# Tuning a helical minibinder against an OsmC family peroxiredoxin

The starting design is a 74-residue minibinder that lays its second and third helices against an OsmC family peroxiredoxin from Tissierellaceae.

Target: MLKEVEVVGNLIGNTAYKMNIDGHDIIIDTSVENGGNDLGPRPKALMLASLIGCTGIDVKMILDKMKVKIDDIQIKVRATATEEHPKVYTSFHVIYEFKGTDLDIRKIEKAVKLSQEKYCGVTAMLRMIGPVTHEIVIRNI

Starting design: GMSKKEREAKKEKLAEELLKRAEELKKRKDETGEDVANSEEMNEVVAEAWDSYEEFGDEEAFDQVADIYMDIMQ

Backbone model:
Amino acid sequence: MLKEVEVVGNLIGNTAYKMNIDGHDIIIDTSVENGGNDLGPRPKALMLASLIGCTGIDVKMILDKMKVKIDDIQIKVRATATEEHPKVYTSFHVIYEFKGTDLDIRKIEKAVKLSQEKYCGVTAMLRMIGPVTHEIVIRNI
Amino acid sequence: GMSKKEREAKKEKLAEELLKRAEELKKRKDETGEDVANSEEMNEVVAEAWDSYEEFGDEEAFDQVADIYMDIMQ
């Protein structure tokens, strides 16, 4: 059975919208150049942030359970976009960077694979738009 | 070492044990609301599933245990 999810946004000024999501306020706006007040990020960039959060949480939870000690995780998403309106993302590349001492690469690769192939709902959704690819960077410190 | 038949039997027995332990944790969470995800029991099951994967190549058993853990986390 499918569950219904609702998010409510309210205009709080010129072009800014405020949403409360899971008890946390988020503000979205457009740039001053485009007639807004830059009170929050551009909407489309939040699709990339959602991808980072979704897969990052998967990976962190799995690695914690696998007892991989990591000093830092940084995730970048690079997307290509069309030039004509409507300007849409057409591909996504996820770069996972792990920093630590004596990192267990096999466990890291497994955790990322599980997120990418099974657990990350945002990855699955974005793959309906275009390819979602990834790479893993290991930084021993 | 272990004979090929003995090794395969050990692999199958271990996989069965690991899944049973993980399923019992899931059942306990579902019935009581206990925080089994952060329990030492869950840590042990996941660690042993990874060890089985390393020793016997049993990726399927590890993936099944991981599935149960992720279901518990909802």

The site is largely helical and rich in lysine. The binder's Trp50 and Phe62 rest on the target's Met66 and Lys110, while its Glu54, Glu59, Asp63 and Asp67 form salt bridges with the target's Arg106, Lys110, Lys113 and Lys118.

All structures and binding outcomes here are computed predictions, not measurements. Each variant is built on the best design so far, called the reference, and compared with it. Substitutions are always in the binder.

## Methionine 42 to glutamine, methionine 70 to tyrosine

Predicted affinity after these substitutions is about unchanged. Gln42 lies against the target's Lys65, as methionine did. Tyr70 keeps methionine's contacts with the target's Asp58, Ile62 and Tyr119, gives up Met61 and adds a hydrogen bond to the Asp58 backbone. Two hydrogen bonds disappear elsewhere, so gains and losses may cancel. The starting design remains the reference.

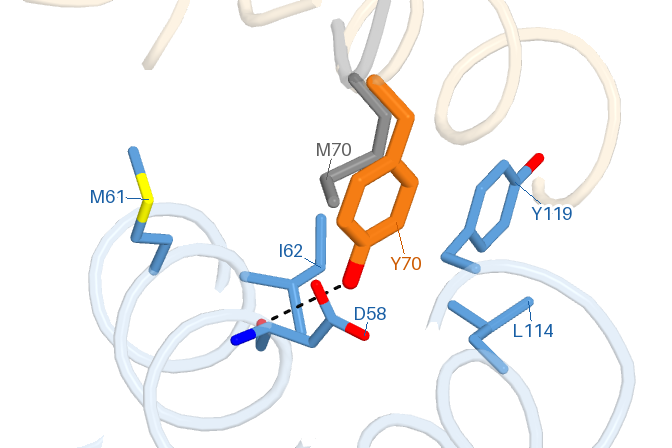
Methionine 70 to tyrosine near the target's Asp58, Met61, Ile62, Leu114 and Tyr119, with the old side chain gray, the new one orange and target residues blue. Throughout, dashed lines are the polar contacts of just the one model drawn; the discussion ignores those that don't recur across predictions.

## Asparagine 43 to aspartate, tryptophan 50 to aspartate

Binding is expected to fall sharply with this pair. Asp43 forms salt bridges with the target's Lys65 and Lys67, and Asp50 with its Arg106 and Lys107. Gone, however, is the tryptophan ring that covered the target's Met66 and three basic side chains. New charge pairs may be poor payment for that surface, though the two substitutions are not separated here.

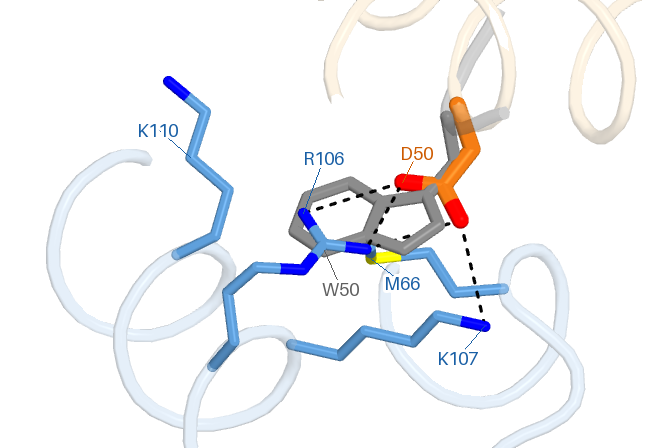
Tryptophan 50 to aspartate, with the target's Met66, Arg106, Lys107 and Lys110.

## Glutamate 54 to aspartate

This variant is predicted to bind much as the reference does. The side chain is one carbon shorter but still forms a salt bridge with the target's Arg106, so its exact reach seems unimportant. Glutamate stays.

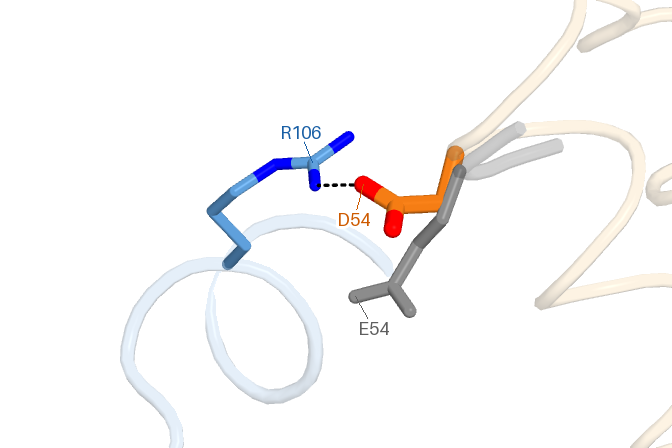
Glutamate 54 to aspartate beside the target's Arg106.

## Aspartate 63 to phenylalanine, methionine 70 to isoleucine

The binder bearing both is predicted to hold the target far worse. It has no reliable modelled placement, so its contacts cannot be read. Phenylalanine cannot replace aspartate's salt bridge to the target's Lys110, and branched isoleucine is less adaptable than methionine. Either could contribute.

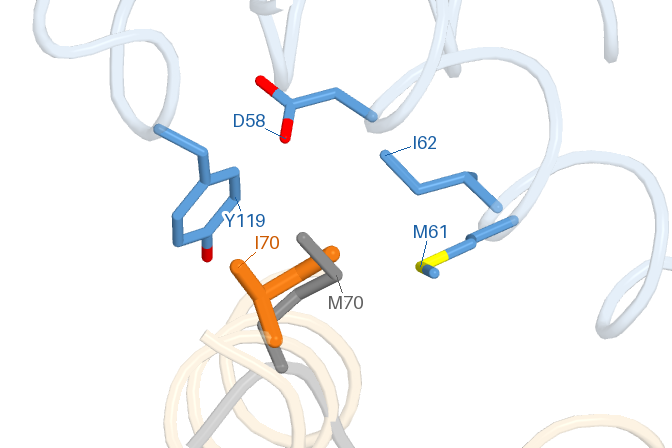
Methionine 70 to isoleucine, with the target's Asp58, Met61, Ile62 and Tyr119.

## Glutamate 59 to arginine, aspartate 63 to valine

Together these are expected to lower affinity greatly, and again the binder's position is uncertain. Both original acids paired with the target's Lys110, and Glu59 also reached Lys113. Removing them and adding a positive charge plausibly turns attraction into repulsion.

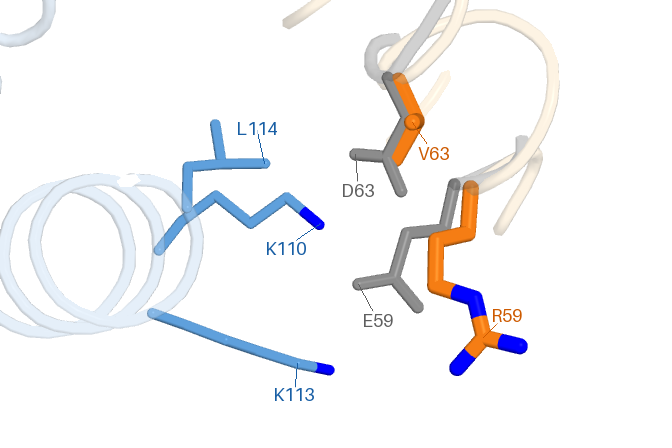
Glutamate 59 to arginine and aspartate 63 to valine, laid onto the earlier design's pose near the target's Lys110, Lys113 and Leu114.

## Glutamate 54 to glutamine, glutamate 59 to arginine

The predicted effect is much weaker binding, with no dependable bound arrangement. The pair removes the acids facing the target's Arg106, Lys110 and Lys113. Arg59 is shared with the previous variant, which makes it a suspect without proving the case.

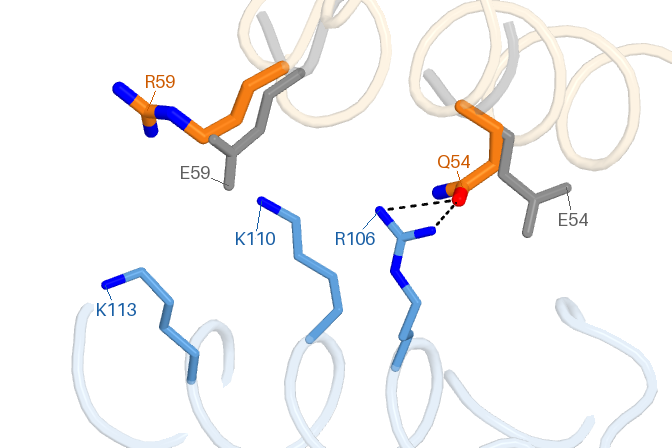
Glutamate 54 to glutamine and glutamate 59 to arginine, with the target's Arg106, Lys110 and Lys113.

## Glutamate 59 to tyrosine

Predicted affinity after this single substitution is greatly reduced. Glutamate lay along the target's Lys110 and bridged to both it and Lys113, whereas tyrosine only grazes Lys110. Since even a neutral replacement is costly, the negative charge itself probably matters here.

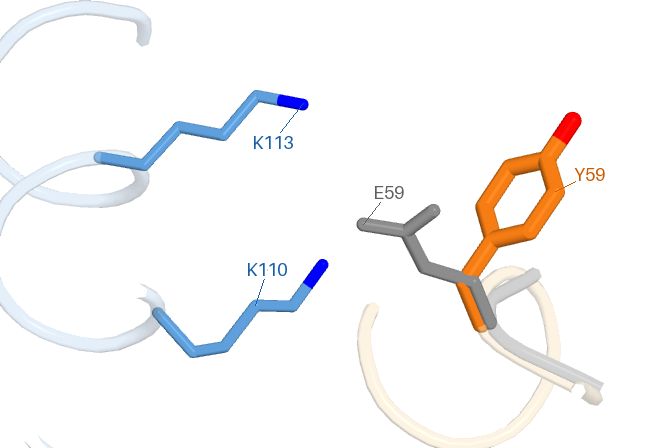
Glutamate 59 to tyrosine, facing the target's Lys110 and Lys113.

## Aspartate 63 to proline, methionine 73 to leucine

Binding is expected to drop steeply, and no trustworthy complex emerges. Proline removes the acid that paired with the target's Lys110 and, lacking a backbone amide hydrogen, may disrupt the binder's third helix. The effect of leucine, replacing a methionine that touched the target's Met61, cannot be separated out.

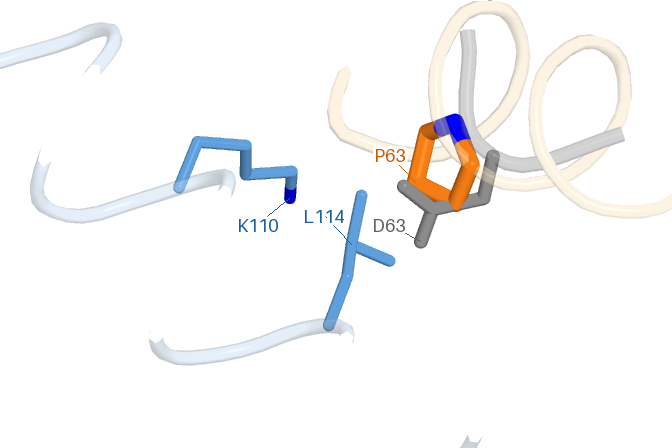
Aspartate 63 to proline near the target's Lys110 and Leu114.

## Tryptophan 50 to threonine, tyrosine 69 to phenylalanine

This variant is predicted to bind more weakly. Thr50 still touches the target's Met66 and Lys107 but no longer reaches Arg106 or Lys110, and the binder's Glu54 switches from Arg106 to Lys107. Phe69 stays against the target's Lys65 but lacks the hydroxyl that bonded to the Met61 backbone. Both variants that shrink Trp50 lose ground, suggesting its broad ring is useful, although each carries a second change.

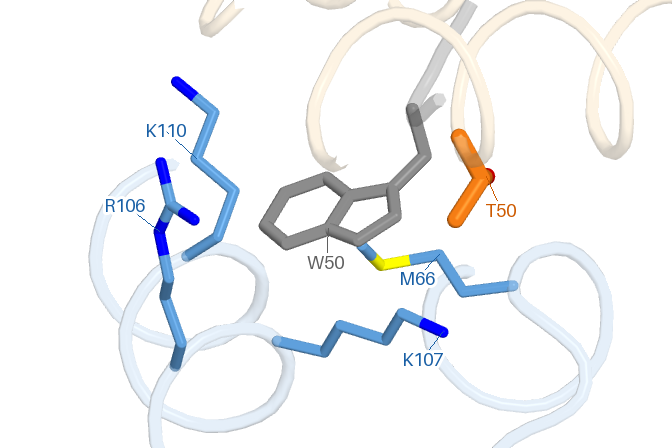
Tryptophan 50 to threonine, with the target's Met66, Arg106, Lys107 and Lys110.

## Alanine 66 to methionine

The binder with this substitution is predicted to hold the target better. Alanine only brushed the target's Leu114 and Tyr119, while the long, flexible methionine settles against Ile62 and Leu114. Filling that hydrophobic space apparently outweighs two losses: the binder's Tyr69 gives up its hydrogen bond to the target's Met61, and its Met70 leaves Ile62. This variant becomes the reference.

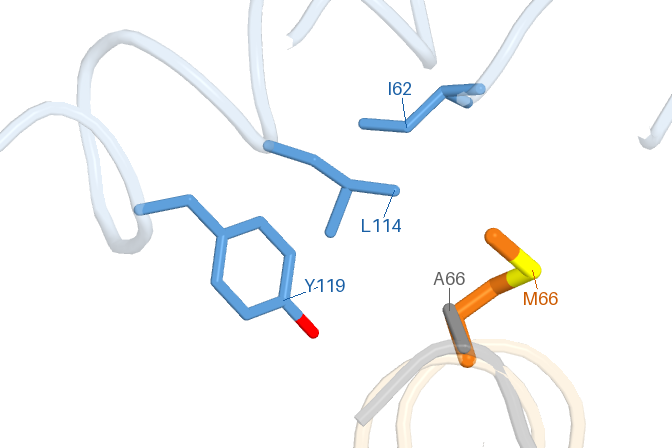
Alanine 66 to methionine among the target's Ile62, Leu114 and Tyr119.

## Glutamate 54 to tryptophan, methionine 70 to valine

These substitutions are expected to lower affinity substantially. Trp54 leans on the target's Arg106 in place of a salt bridge, Val70 keeps the contact with its Tyr119, and the binder's Tyr53 newly meets its Lys110. Those modest changes do not explain so large a drop. Valine's poor fit to helices or tryptophan's bulk could be involved.

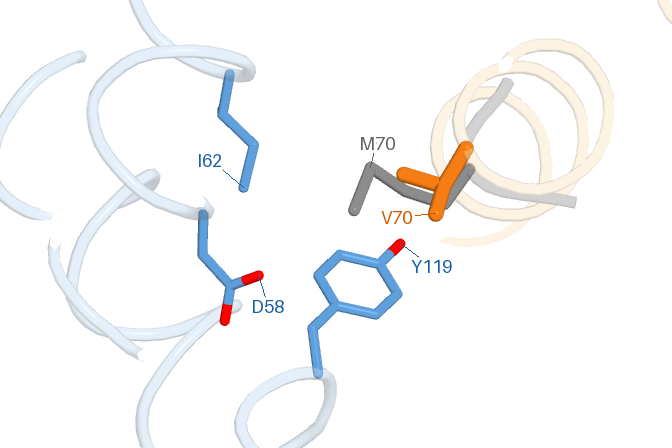
Methionine 70 to valine, with the target's Asp58, Ile62 and Tyr119.

## Glutamate 54 to glutamine

This substitution leaves predicted binding about where it is, and is not kept. A hydrogen bond to the target's Arg106 replaces the salt bridge, so charge appears dispensable here. That points further toward Arg59 as the problem in the earlier pairing, although the reference has since changed.

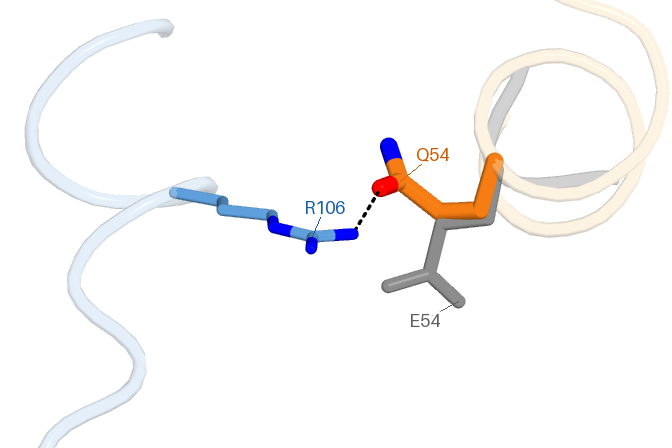
Glutamate 54 to glutamine beside the target's Arg106.

## Lysine 11 to arginine, asparagine 43 to aspartate

Predicted affinity after this pair is improved. Position 11, in the binder's first helix, has no lasting target contact with either side chain. At position 43, a hydrogen bond to the target's Lys65 gives way to salt bridges with both Lys65 and Lys67. An acid of asparagine's size suits that spot and is the likelier cause, though it is not tested alone. Both substitutions enter the reference.

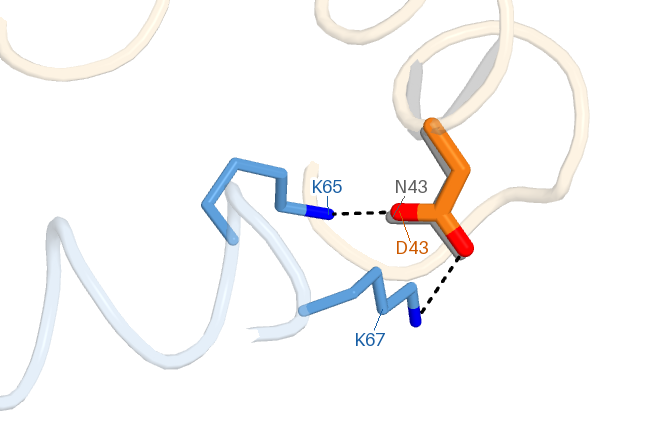
Asparagine 43 to aspartate, with the target's Lys65 and Lys67.

## Glutamate 16 to lysine, methionine 42 to phenylalanine

Binding is expected to stay roughly level. Position 16 makes no steady contact before or after. Phe42 lies against the target's Lys65, which methionine only skims in this reference, and the binder's Tyr69 and Met70 regain their links to the target's Met61 and Ile62. The extra contacts bring no clear benefit, and the reference stands.

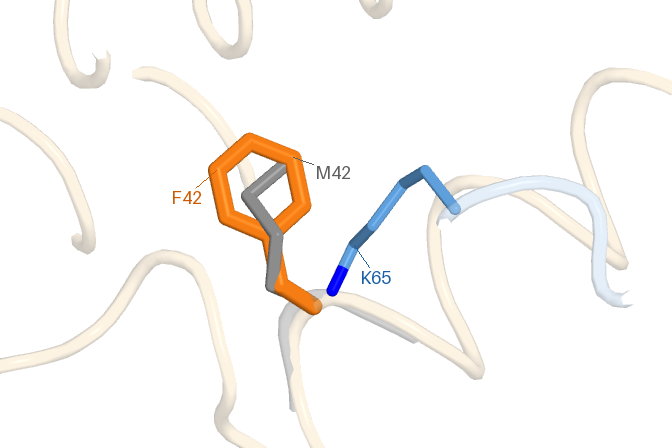
Methionine 42 to phenylalanine, from the paired variant, near the target's Lys65.

## Methionine 42 to phenylalanine

On its own, this substitution is predicted to make little difference. The ring again makes fuller contact with the target's Lys65. With glutamine also accepted earlier, position 42 looks permissive, and methionine stays.

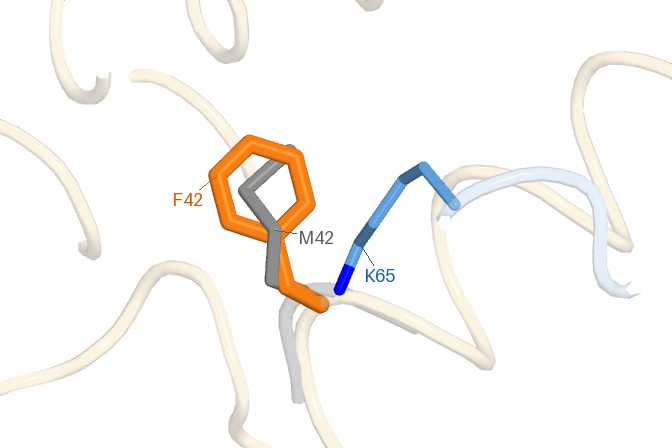
Methionine 42 to phenylalanine alone, near the target's Lys65.

## Glutamate 44 to glutamine, glutamate 54 to valine

The binder bearing these is predicted to hold on about as well as the reference. Position 44 has no stable target contact either way, and Val54 hardly reaches the target's Arg106. Even a polar link to that arginine seems optional. Neither change is kept.

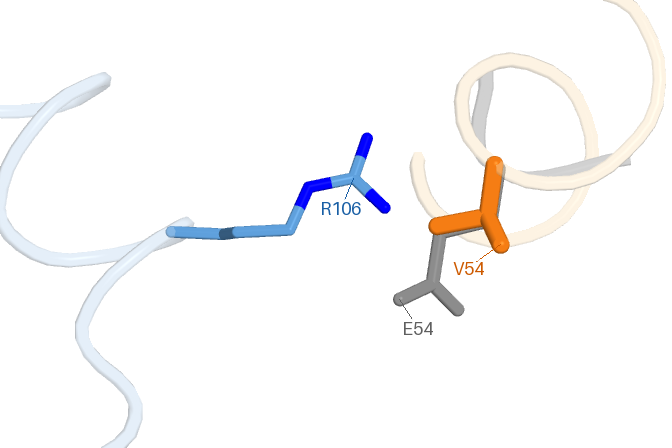
Glutamate 54 to valine beside the target's Arg106.

## Methionine 70 to asparagine

This substitution is expected to leave affinity essentially intact. Asparagine touches the target's Tyr119 as methionine did, and the binder's Met66 gains a backbone hydrogen bond with that tyrosine. In this reference, position 70 apparently need not be hydrophobic, but methionine remains.

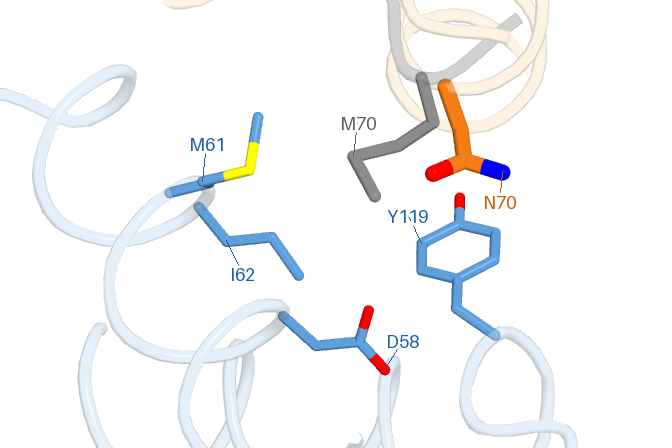
Methionine 70 to asparagine, with the target's Asp58, Met61, Ile62 and Tyr119.

## Aspartate 67 to asparagine

Predicted binding is left much as it is. Aspartate formed a salt bridge with the target's Lys118 and hydrogen bonds with Tyr119, and asparagine hydrogen bonds to both residues. A neutral polar group seems sufficient, and the reference is unchanged.

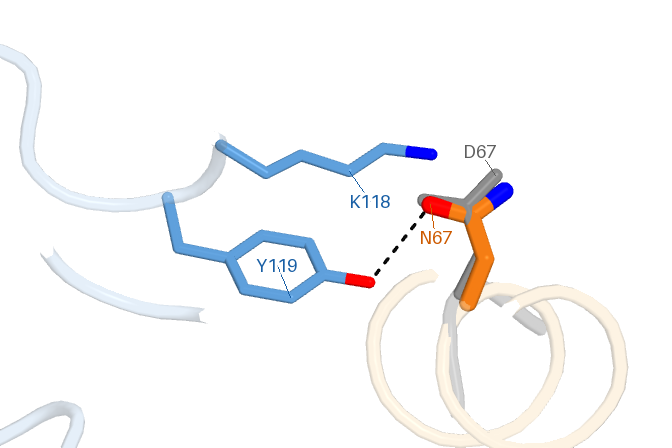
Aspartate 67 to asparagine, with the target's Lys118 and Tyr119.

## What this target wants from a binder

The best design carries lysine 11 to arginine, asparagine 43 to aspartate and alanine 66 to methionine. It is predicted to bind far better than the start, with a confidently modelled interface.

Final design: GMSKKEREAKREKLAEELLKRAEELKKRKDETGEDVANSEEMDEVVAEAWDSYEEFGDEEAFDQVMDIYMDIMQ

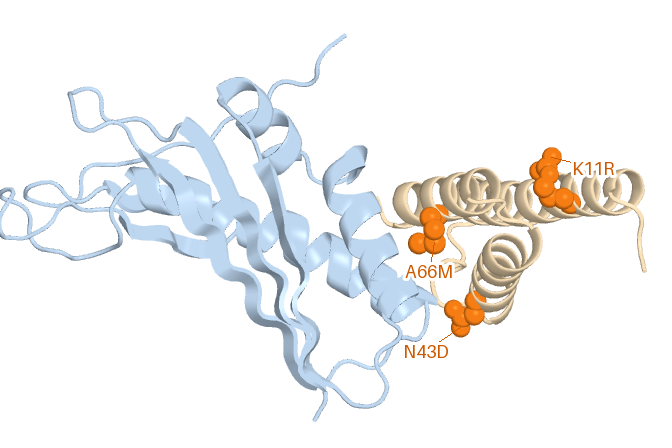
The final complex, with the target pale blue, the binder pale orange and side chains that differ from the start as orange spheres.

The predictions favor hydrophobic bulk supported by well-placed acids. The binder's Met66 supplies a long nonpolar side chain for the target's Ile62 and Leu114. Its aromatic Trp50 and Phe62 cover the target's Met66 and Lys110, though Phe62 is never varied.

Among the binder's acids, Glu59 has the clearest support, pairing with the target's Lys110 and Lys113. Asp63, facing Lys110, and Asp43, facing Lys65 and Lys67, also look favorable, on evidence from paired substitutions only. Binder positions 42, 54, 67 and 70 allow more freedom, and the salt bridges from 54 and 67 appear expendable.

The predictions argue against replacing the binder's Glu59 with a neutral or positive residue. More tentatively, they discourage shrinking Trp50, removing the acid at 63, or putting valine or isoleucine at 70, since every variant with one of those changes fares worse.